The target is pyridoxamine 5'-phosphate oxidase from Cyanophyceae, an enzyme that makes the active form of vitamin B6. The site is a stretch of beta sheet with adjoining loops and a helix, where hydrophobic side chains lie among charged and polar ones.

The target's sequence: MKPNAIDVFRDWFALALKDSPLQHPKAMCLSTVNEDAIPEARFVALKKVSDEGFVFCSSLESPKALSIATHSNVALTFWWDHIERQVRIRGQASQISDADAEYYFHERRRDAQLTTLASQQSTPLSSQAELEESLRVIKKRYEGHQIPRPHTWGGYCVKPEKIEFLEFQKNRLHIRTLYIFSRGKWSKFLLQP

The starting design, a helical minibinder of 92 residues: GHREILARYRSIVDDLTRKIDQAEKEHASAPNPLRLAEYLSLFDGQLNRAKEFLSALENAEEFSEFNFEALSANAGKVEKFSGKFAEEYARQ

A model of the two together, with the target as the first chain:
């Protein structure tokens, strides 16, 4: 049986979601390095995991033809304290298709879609009241209609190159298993704590 | 132009393929198999990205969609990375 880190992740993810105490159980920390080689991080929601990788959606990058020419090294981190497990992923992010982005945008709750659209049409925010008014206007404008996806909102797939699975133990002898992907295959390594 | 950048990515793909194939033959006998696997994974990632750009360039009907300045800058980074292959491999 060939090792497949994605199958291991699916098992851990299912366990993490079962009776989760987390308000956002699909949240992961996305770490990026900007053009000035400065690290940046934020939480995003995992939308899908498949053998092709890990999908998330964001307005961090614009879907443009330039994206074909560049790909970003990124890291994804899951911390599931309630099951004493952590997952660390490194890989390459690339844009998903516009069709897939449309699907994921409209899969979100309607209030999330409205908030995204209201923020896109605002200049720098002078007050919370201004944002609330913008949201009210947008909500009324699209009542009973499909909300259009902003052109700056898109999705990305992280193709994993390595995934580390961490099981915490009371005796501090944590179980660390590293999977490395190359040439269509996963190689598995047990690491010292 | 696009012919120049196309030829450049073809050369990158050929060079990286050769280097990765050679290193993979030596993988099981390496003194530090984990570090070699990490290194090969990075090179394979660069190769796969270069193949994606090459495929897009080869299959395009219109070239106005491409940012050739960005493609050229990326090619330079990959060529530099590939040129250091022997030094990085020897460190493993």

Every structure and outcome here is computed, and none comes from a binding measurement.

At the start, the binder's second helix makes most of the contacts, running from target F189 and I180 to target H71 and I68, while its first helix meets target R183. Each trial alters the best design so far, called the reference.

What happens in trial 1, with D21N and A56S in the binder?

Prediction: The pair is predicted to diminish binding. Binder D21, in the first helix, forms a salt bridge with target R183, while A56 has no stable partner. Neutral asparagine cannot keep that bridge, a plausible cost, though the variant cannot be placed reliably on the target.

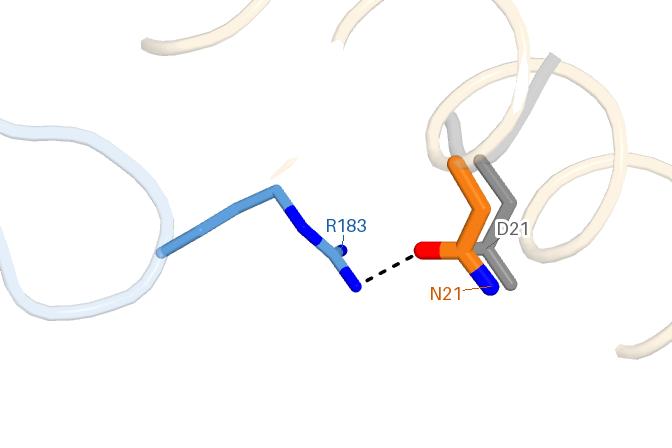
D21N beside target R183, with the old side chain gray, the new one orange and target residues blue. Here and below, any dashes link polar atoms that lie close in one sampled model; only those that persist from model to model count as bonds in the text.

How do E38D and R49Q, both in the second helix, fare in trial 2?

Prediction: Binding is expected to diminish. Binder E38 pairs with target K162 and rests against target I180, and binder R49 leans on target H71. Both replacements are shorter and may fall short of those partners, but the variant's position is uncertain.

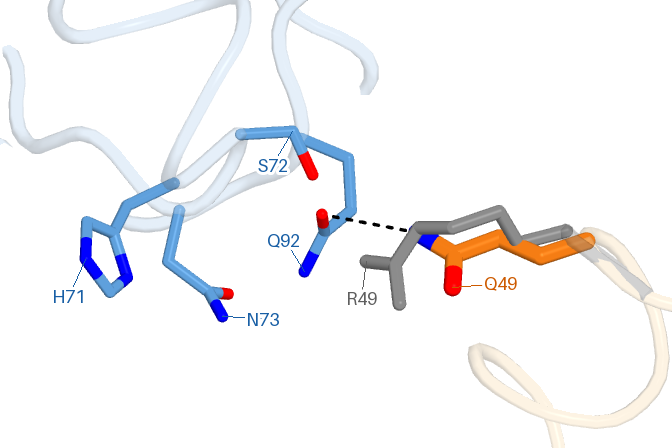
R49Q with target H71, S72, N73 and Q92.

What about D44L, R49W and E52D in trial 3?

Prediction: These diminish predicted binding. Binder D44 hydrogen-bonds to the backbone of target R183, which a leucine side chain cannot do. Binder R49 and E52 both meet target H71, and E52 also pairs with target K159. No dependable arrangement emerges to show which change matters.

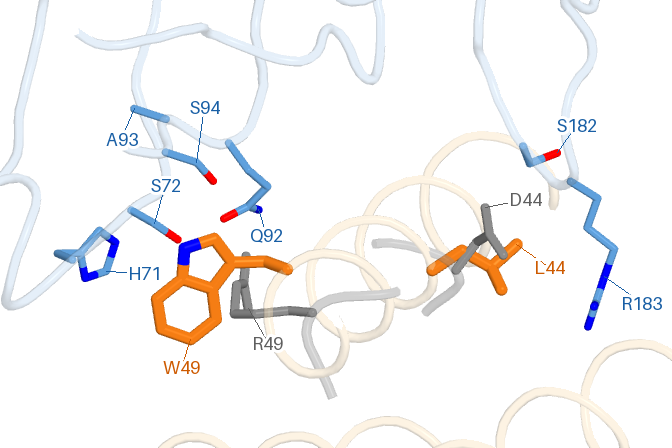
R49W and D44L with target H71, Q92, S182 and R183.

Where do E24M, S41D and L42I lead in trial 4?

Prediction: They are predicted to diminish binding greatly. Binder E24 and L42 only graze target R183 and R90, respectively, but binder S41 hydrogen-bonds to the backbone of target E161 and F181. Aspartate would put a negative charge beside that glutamate, a possible reason why the modelled complex is unsettled.

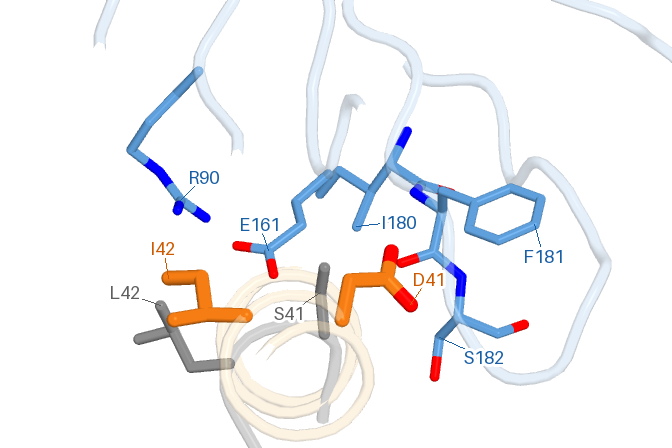
S41D and L42I, overlaid on the reference pose, with target R90, E161 and F181.

What follows from I20V and P33F in trial 5?

Prediction: A large boost in binding is predicted, and this becomes the reference. Binder V20 keeps isoleucine's contact with target R183 and adds a backbone hydrogen bond to it, while F33 loses proline's faint touch on target F189. The binder shifts, so that its L40 meets target S182, its D44 forms a salt bridge with target R183, and its Q46 hydrogen-bonds to target N73. This reseating probably explains the gain, though neither substitution is tested alone.

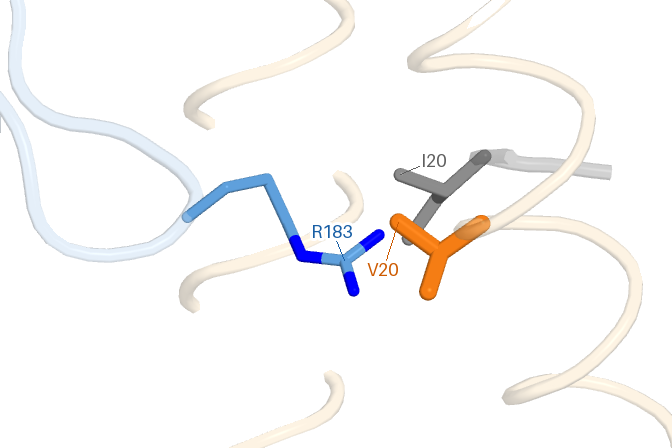
I20V beside target R183.

How does trial 6 turn out, with D21E, L34M and A70S?

Prediction: Modelled binding diminishes sharply. Binder M34 keeps target F189 and reaches target L191, but E21 loses the salt bridge to target R183, and S70 loses a light contact with the target helix. Hydrogen bonds from binder V20, G45 and Q46 also disappear. At position 21, length seems to matter as well as charge.

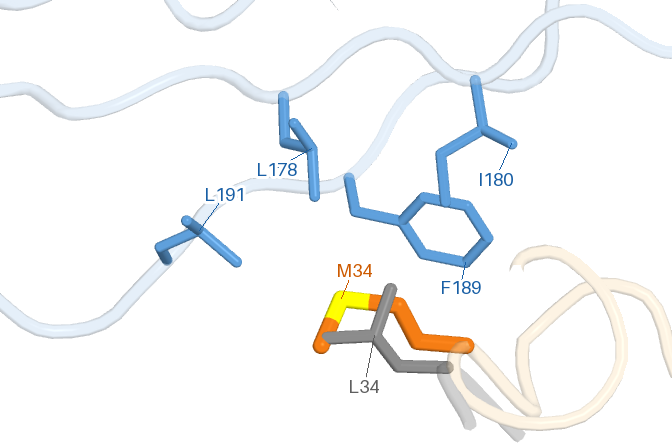
L34M with target L178, I180, F189 and L191.

What do S11K, G45S and K77D do in trial 7?

Prediction: Together they greatly diminish computed binding. Binder position 11 stays out of contact. Binder S45 bonds to target E161, where glycine's backbone bonds to target Q92, and D77 loses lysine's hydrogen bond to the backbone of target T70. Binder S41 and Q46 also lose bonds to target E161 and N73, respectively, so the new link apparently fails to repay the losses.

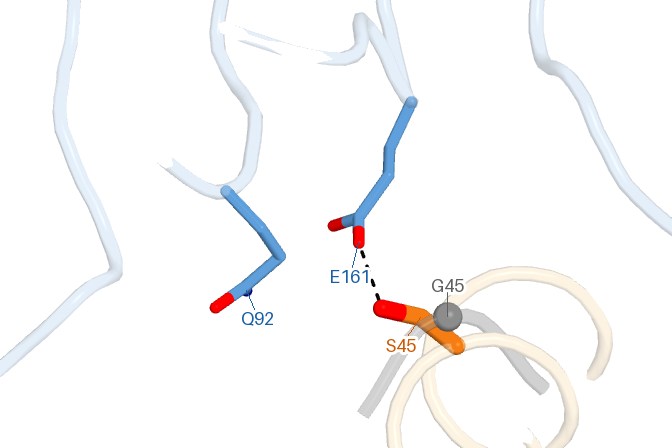
G45S with target Q92 and E161.

And if trial 8 combines L34F with R49S?

Prediction: Binding is predicted to diminish steeply. In the reference, binder L34 lies against target F189, and binder R49 against target Q92. A rigid ring may crowd the first contact and a short serine abandon the second, but the new contacts cannot be established.

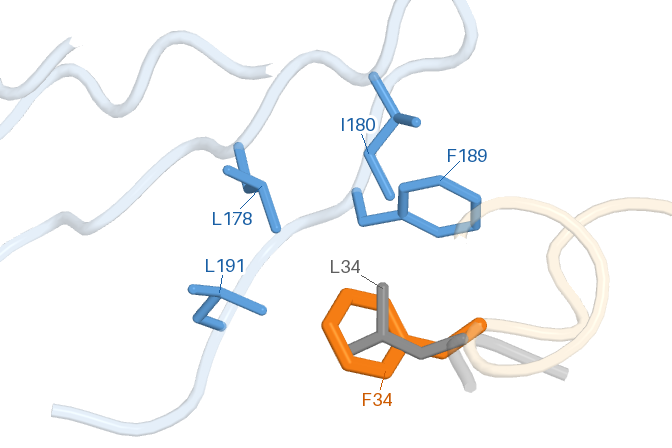
L34F among target L178, I180, F189 and L191.

What comes of E38D, S41F and K77R in trial 9?

Prediction: Expected binding diminishes greatly, with no trustworthy placement. Binder E38 pairs with target K162, and binder K77 bonds to the backbone of target T70; their replacements keep the charge but alter the reach. Phenylalanine at binder position 41 removes the hydroxyl that bonds to the target backbone, and is probably too bulky there.

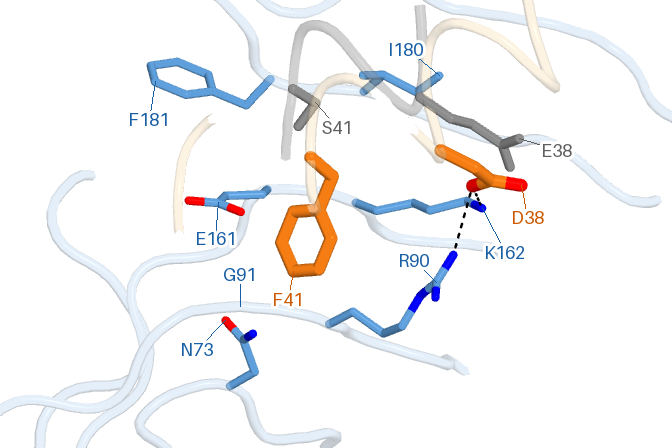
S41F and E38D with target E161, K162, I180 and F181.

How does L34F behave alongside L40Y in trial 10?

Prediction: The combination is predicted to diminish binding severely. The two binder leucines rest against target F189 and S182, respectively, and with aromatic rings in their place the binder finds no clear seat. Hydrophobic bulk may be a poor substitute for fit.

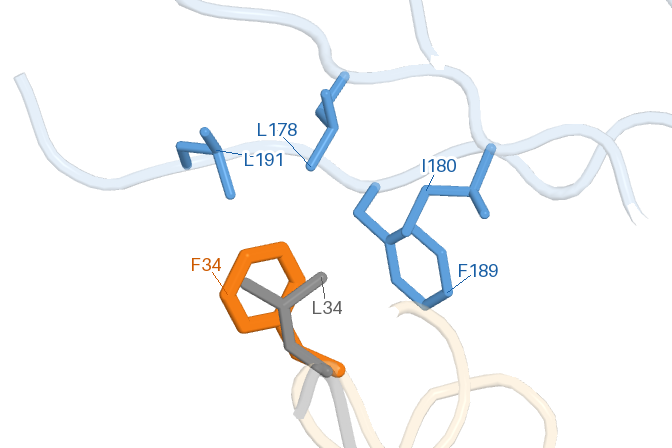
L34F near target F189, with L178, I180 and L191.

What is the effect of V20L, G45H and R49W in trial 11?

Prediction: They diminish modelled binding by a wide margin. Binder V20 contacts target R183, while binder G45 and R49 both contact target Q92. Every replacement is larger, and histidine may block the close approach that glycine allows, though the resulting geometry is unresolved.

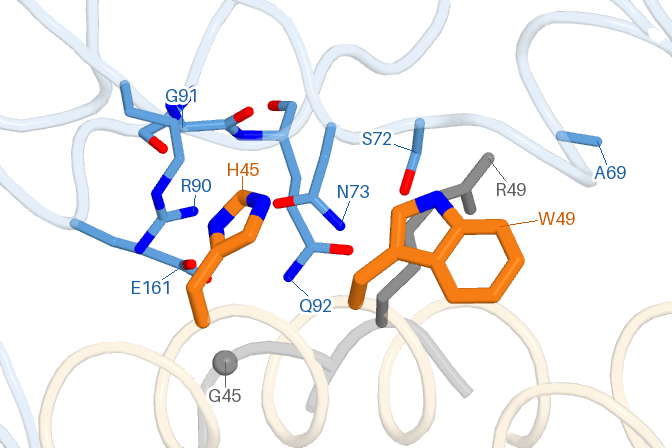
R49W and G45H, overlaid on the reference pose, with target N73, Q92, K159 and E161.

Which way does trial 12 go, with G45S, Q46H and K77Q?

Prediction: Binding is computed to diminish. Binder S45 hydrogen-bonds to target Q92 and E161, and binder R49 gains a bond to that same glutamine. However, binder H46 merely rests against target Q92, giving up Q46's bonds to it and to target N73, and binder Q77 loses target T70. The losses appear to outweigh the gains.

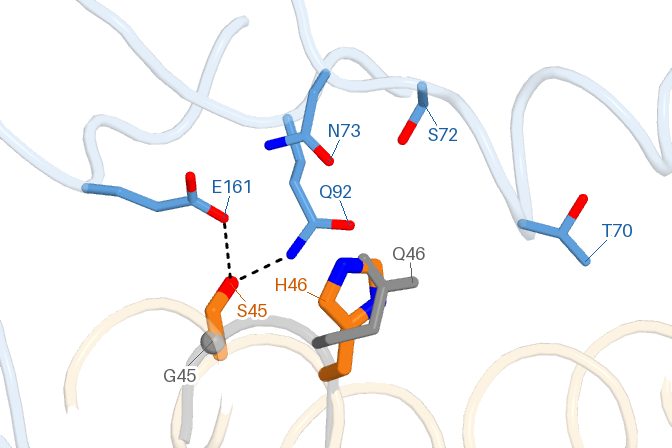
Q46H and G45S with target N73, Q92 and E161.

What do P31L and L34Y bring in trial 13?

Prediction: Greatly diminished binding is expected. Binder P31, in a loop, brushes target F189, and binder L34 sits against the same ring. The variant cannot be positioned with confidence. Every aromatic tried at position 34 shares this result, suggesting limited room, although each comes with another substitution.

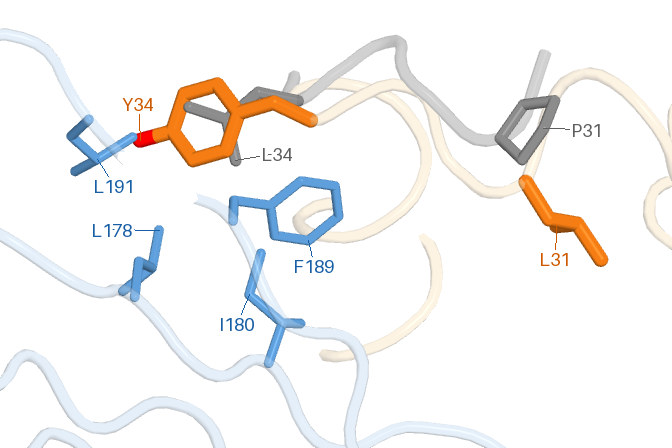
L34Y and P31L with target L178, I180, F189 and L191.

What happens when trial 14 joins Q46H to E61P and V78A?

Prediction: The set is predicted to boost binding and is carried into the reference. Here binder H46 keeps glutamine's hydrogen bonds to target N73 and Q92. Binder positions 61, in a loop, and 78, in the third helix, have no lasting target contact before or after. Elsewhere, binder L34 reaches target L178, binder R49 bonds to the backbone of target A93, and binder E69 meets target L66. The substitutions may act indirectly, by adjusting how the helices sit.

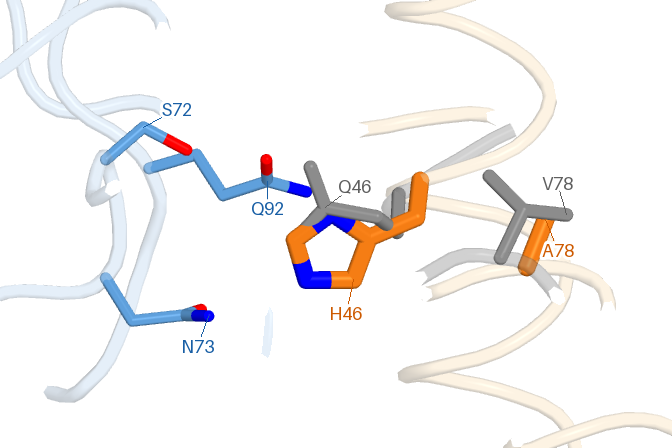
Q46H and V78A with target S72, N73 and Q92.

How do F33P and G45S compare with the reference in trial 15?

Prediction: They diminish predicted binding. The restored proline contacts target F189, which binder F33 does not, and S45 keeps the backbone bond to target Q92 while adding bonds to target Q92 and E161. Yet binder L34 loses target L178, and binder L40 loses target S182. Serine may nudge the helix away from those contacts.

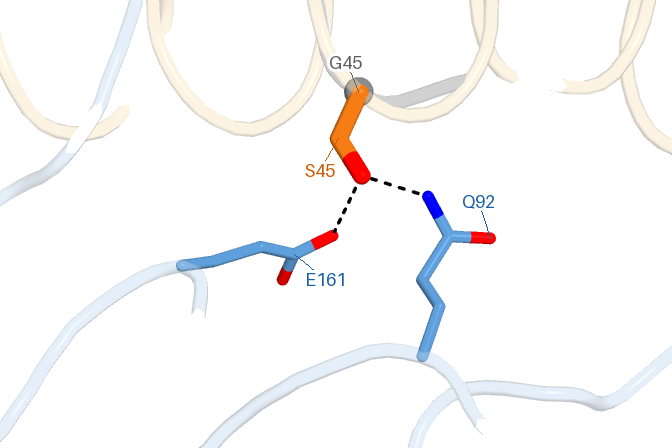
G45S beside target Q92 and E161.

What if trial 16 pairs F33P with N74Q?

Prediction: This pairing boosts predicted binding and becomes the reference. Binder P33 again meets target F189, and binder L34 again loses target L178. Binder Q74, in the third helix, keeps asparagine's bond to the backbone of target A69 and adds one to target S72, plausibly through its extra length. Since trial 15 shares F33P, the difference lies in gaining Q74, keeping G45, or both.

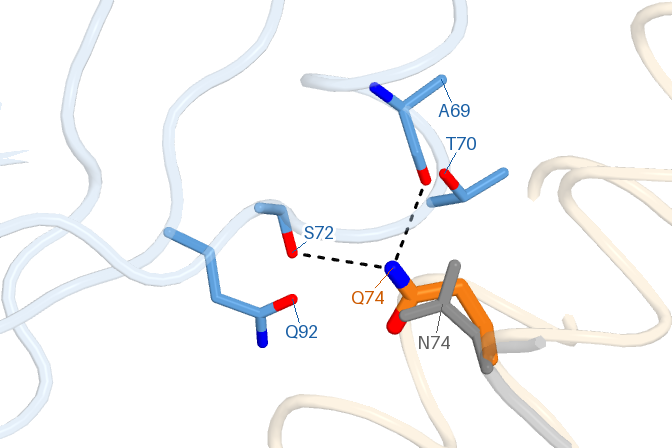
N74Q with target A69, T70, S72 and Q92.

Where do D21M, L42E and E69L take the design in trial 17?

Prediction: Binding is expected to diminish greatly, and the binder's placement is unclear. Methionine cannot keep binder D21's salt bridge with target R183. Binder L42 lies against target R90, where glutamate might form a salt bridge but could also be repelled by target E161. Binder E69 contacts target L66, and nothing in that contact explains why leucine would hurt.

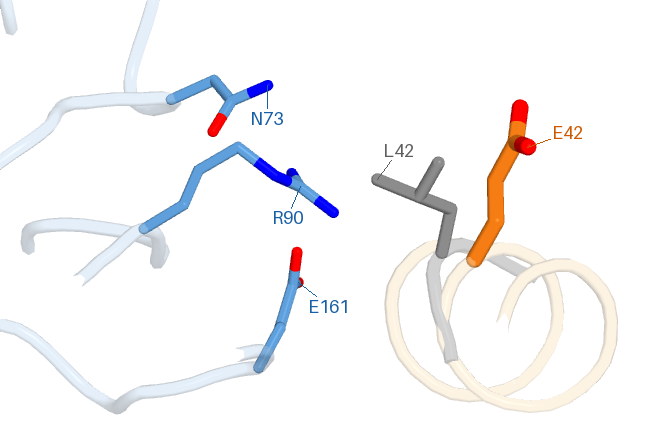
L42E with target N73, R90 and E161.

What results from S41P and A70E in trial 18?

Prediction: The two are predicted to diminish binding sharply. Proline lacks the hydroxyl that ties binder S41 to the backbone of target E161 and F181, and may bend the helix. Glutamate brings bulk and charge where binder A70 meets target A69. Without a reliable structure, either could be responsible.

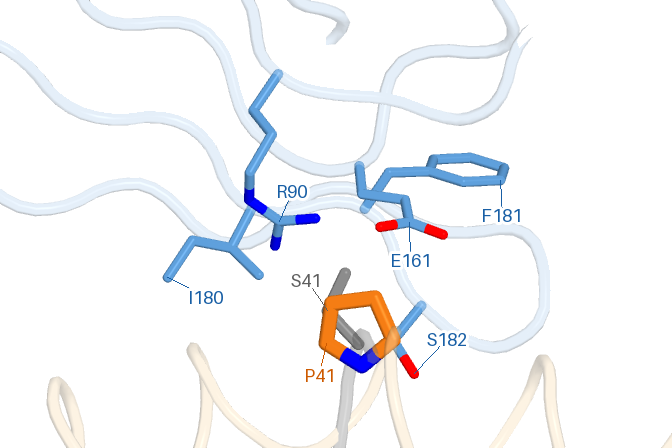
S41P with target R90, E161, I180, F181 and S182.

The best design overall comes from trial 16: GHREILARYRSIVDDLTRKVDQAEKEHASAPNPLRLAEYLSLFDGHLNRAKEFLSALENAPEFSEFNFEALSAQAGKAEKFSGKFAEEYARQ

It differs from the start by I20V, Q46H, E61P, N74Q and V78A, with position 33 back to proline. Its interface is modelled with confidence, and its predicted binding is far stronger than the starting design's.

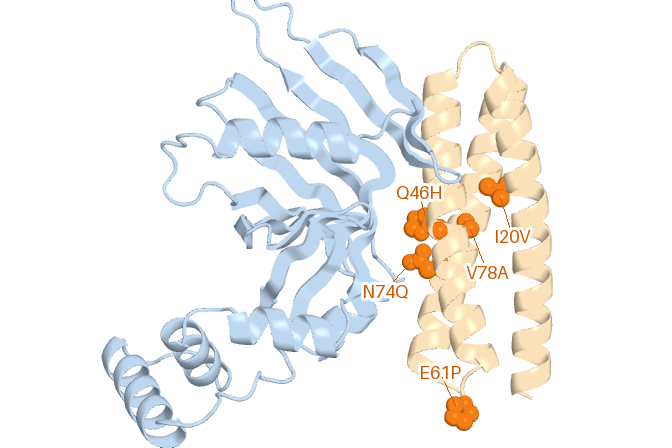
The final complex, with the target pale blue, the binder pale orange and side chains that differ from the start as orange spheres.

What, then, does this target want? The predictions favor a second helix lying close along the sheet. Binder P33, L34 and A37 cover target F189 with compact nonpolar side chains, while binder L40 and L42 meet target S182 and R90. Binder E38 pairs with target K162, the small S41 bonds to the target backbone, and G45 approaches target Q92. Hydrogen-bonding side chains suit binder position 46, facing target N73 and Q92, and position 49, facing the backbone of target A93.

On one flank, the predictions favor surrounding target R183 with binder V20 and the acidic D21, E24 and D44. On the other, binder F66, E69, A70 and A73 rest on the target helix, and binder Q74 reaches target S72.

They disfavor variants with aromatics at binder position 34, replacements for D21, S41 or G45, or a shortened E38. Because substitutions always come in groups, these cautions are inferences, but they point toward preserving close fit and existing polar bonds before adding bulk or new contacts.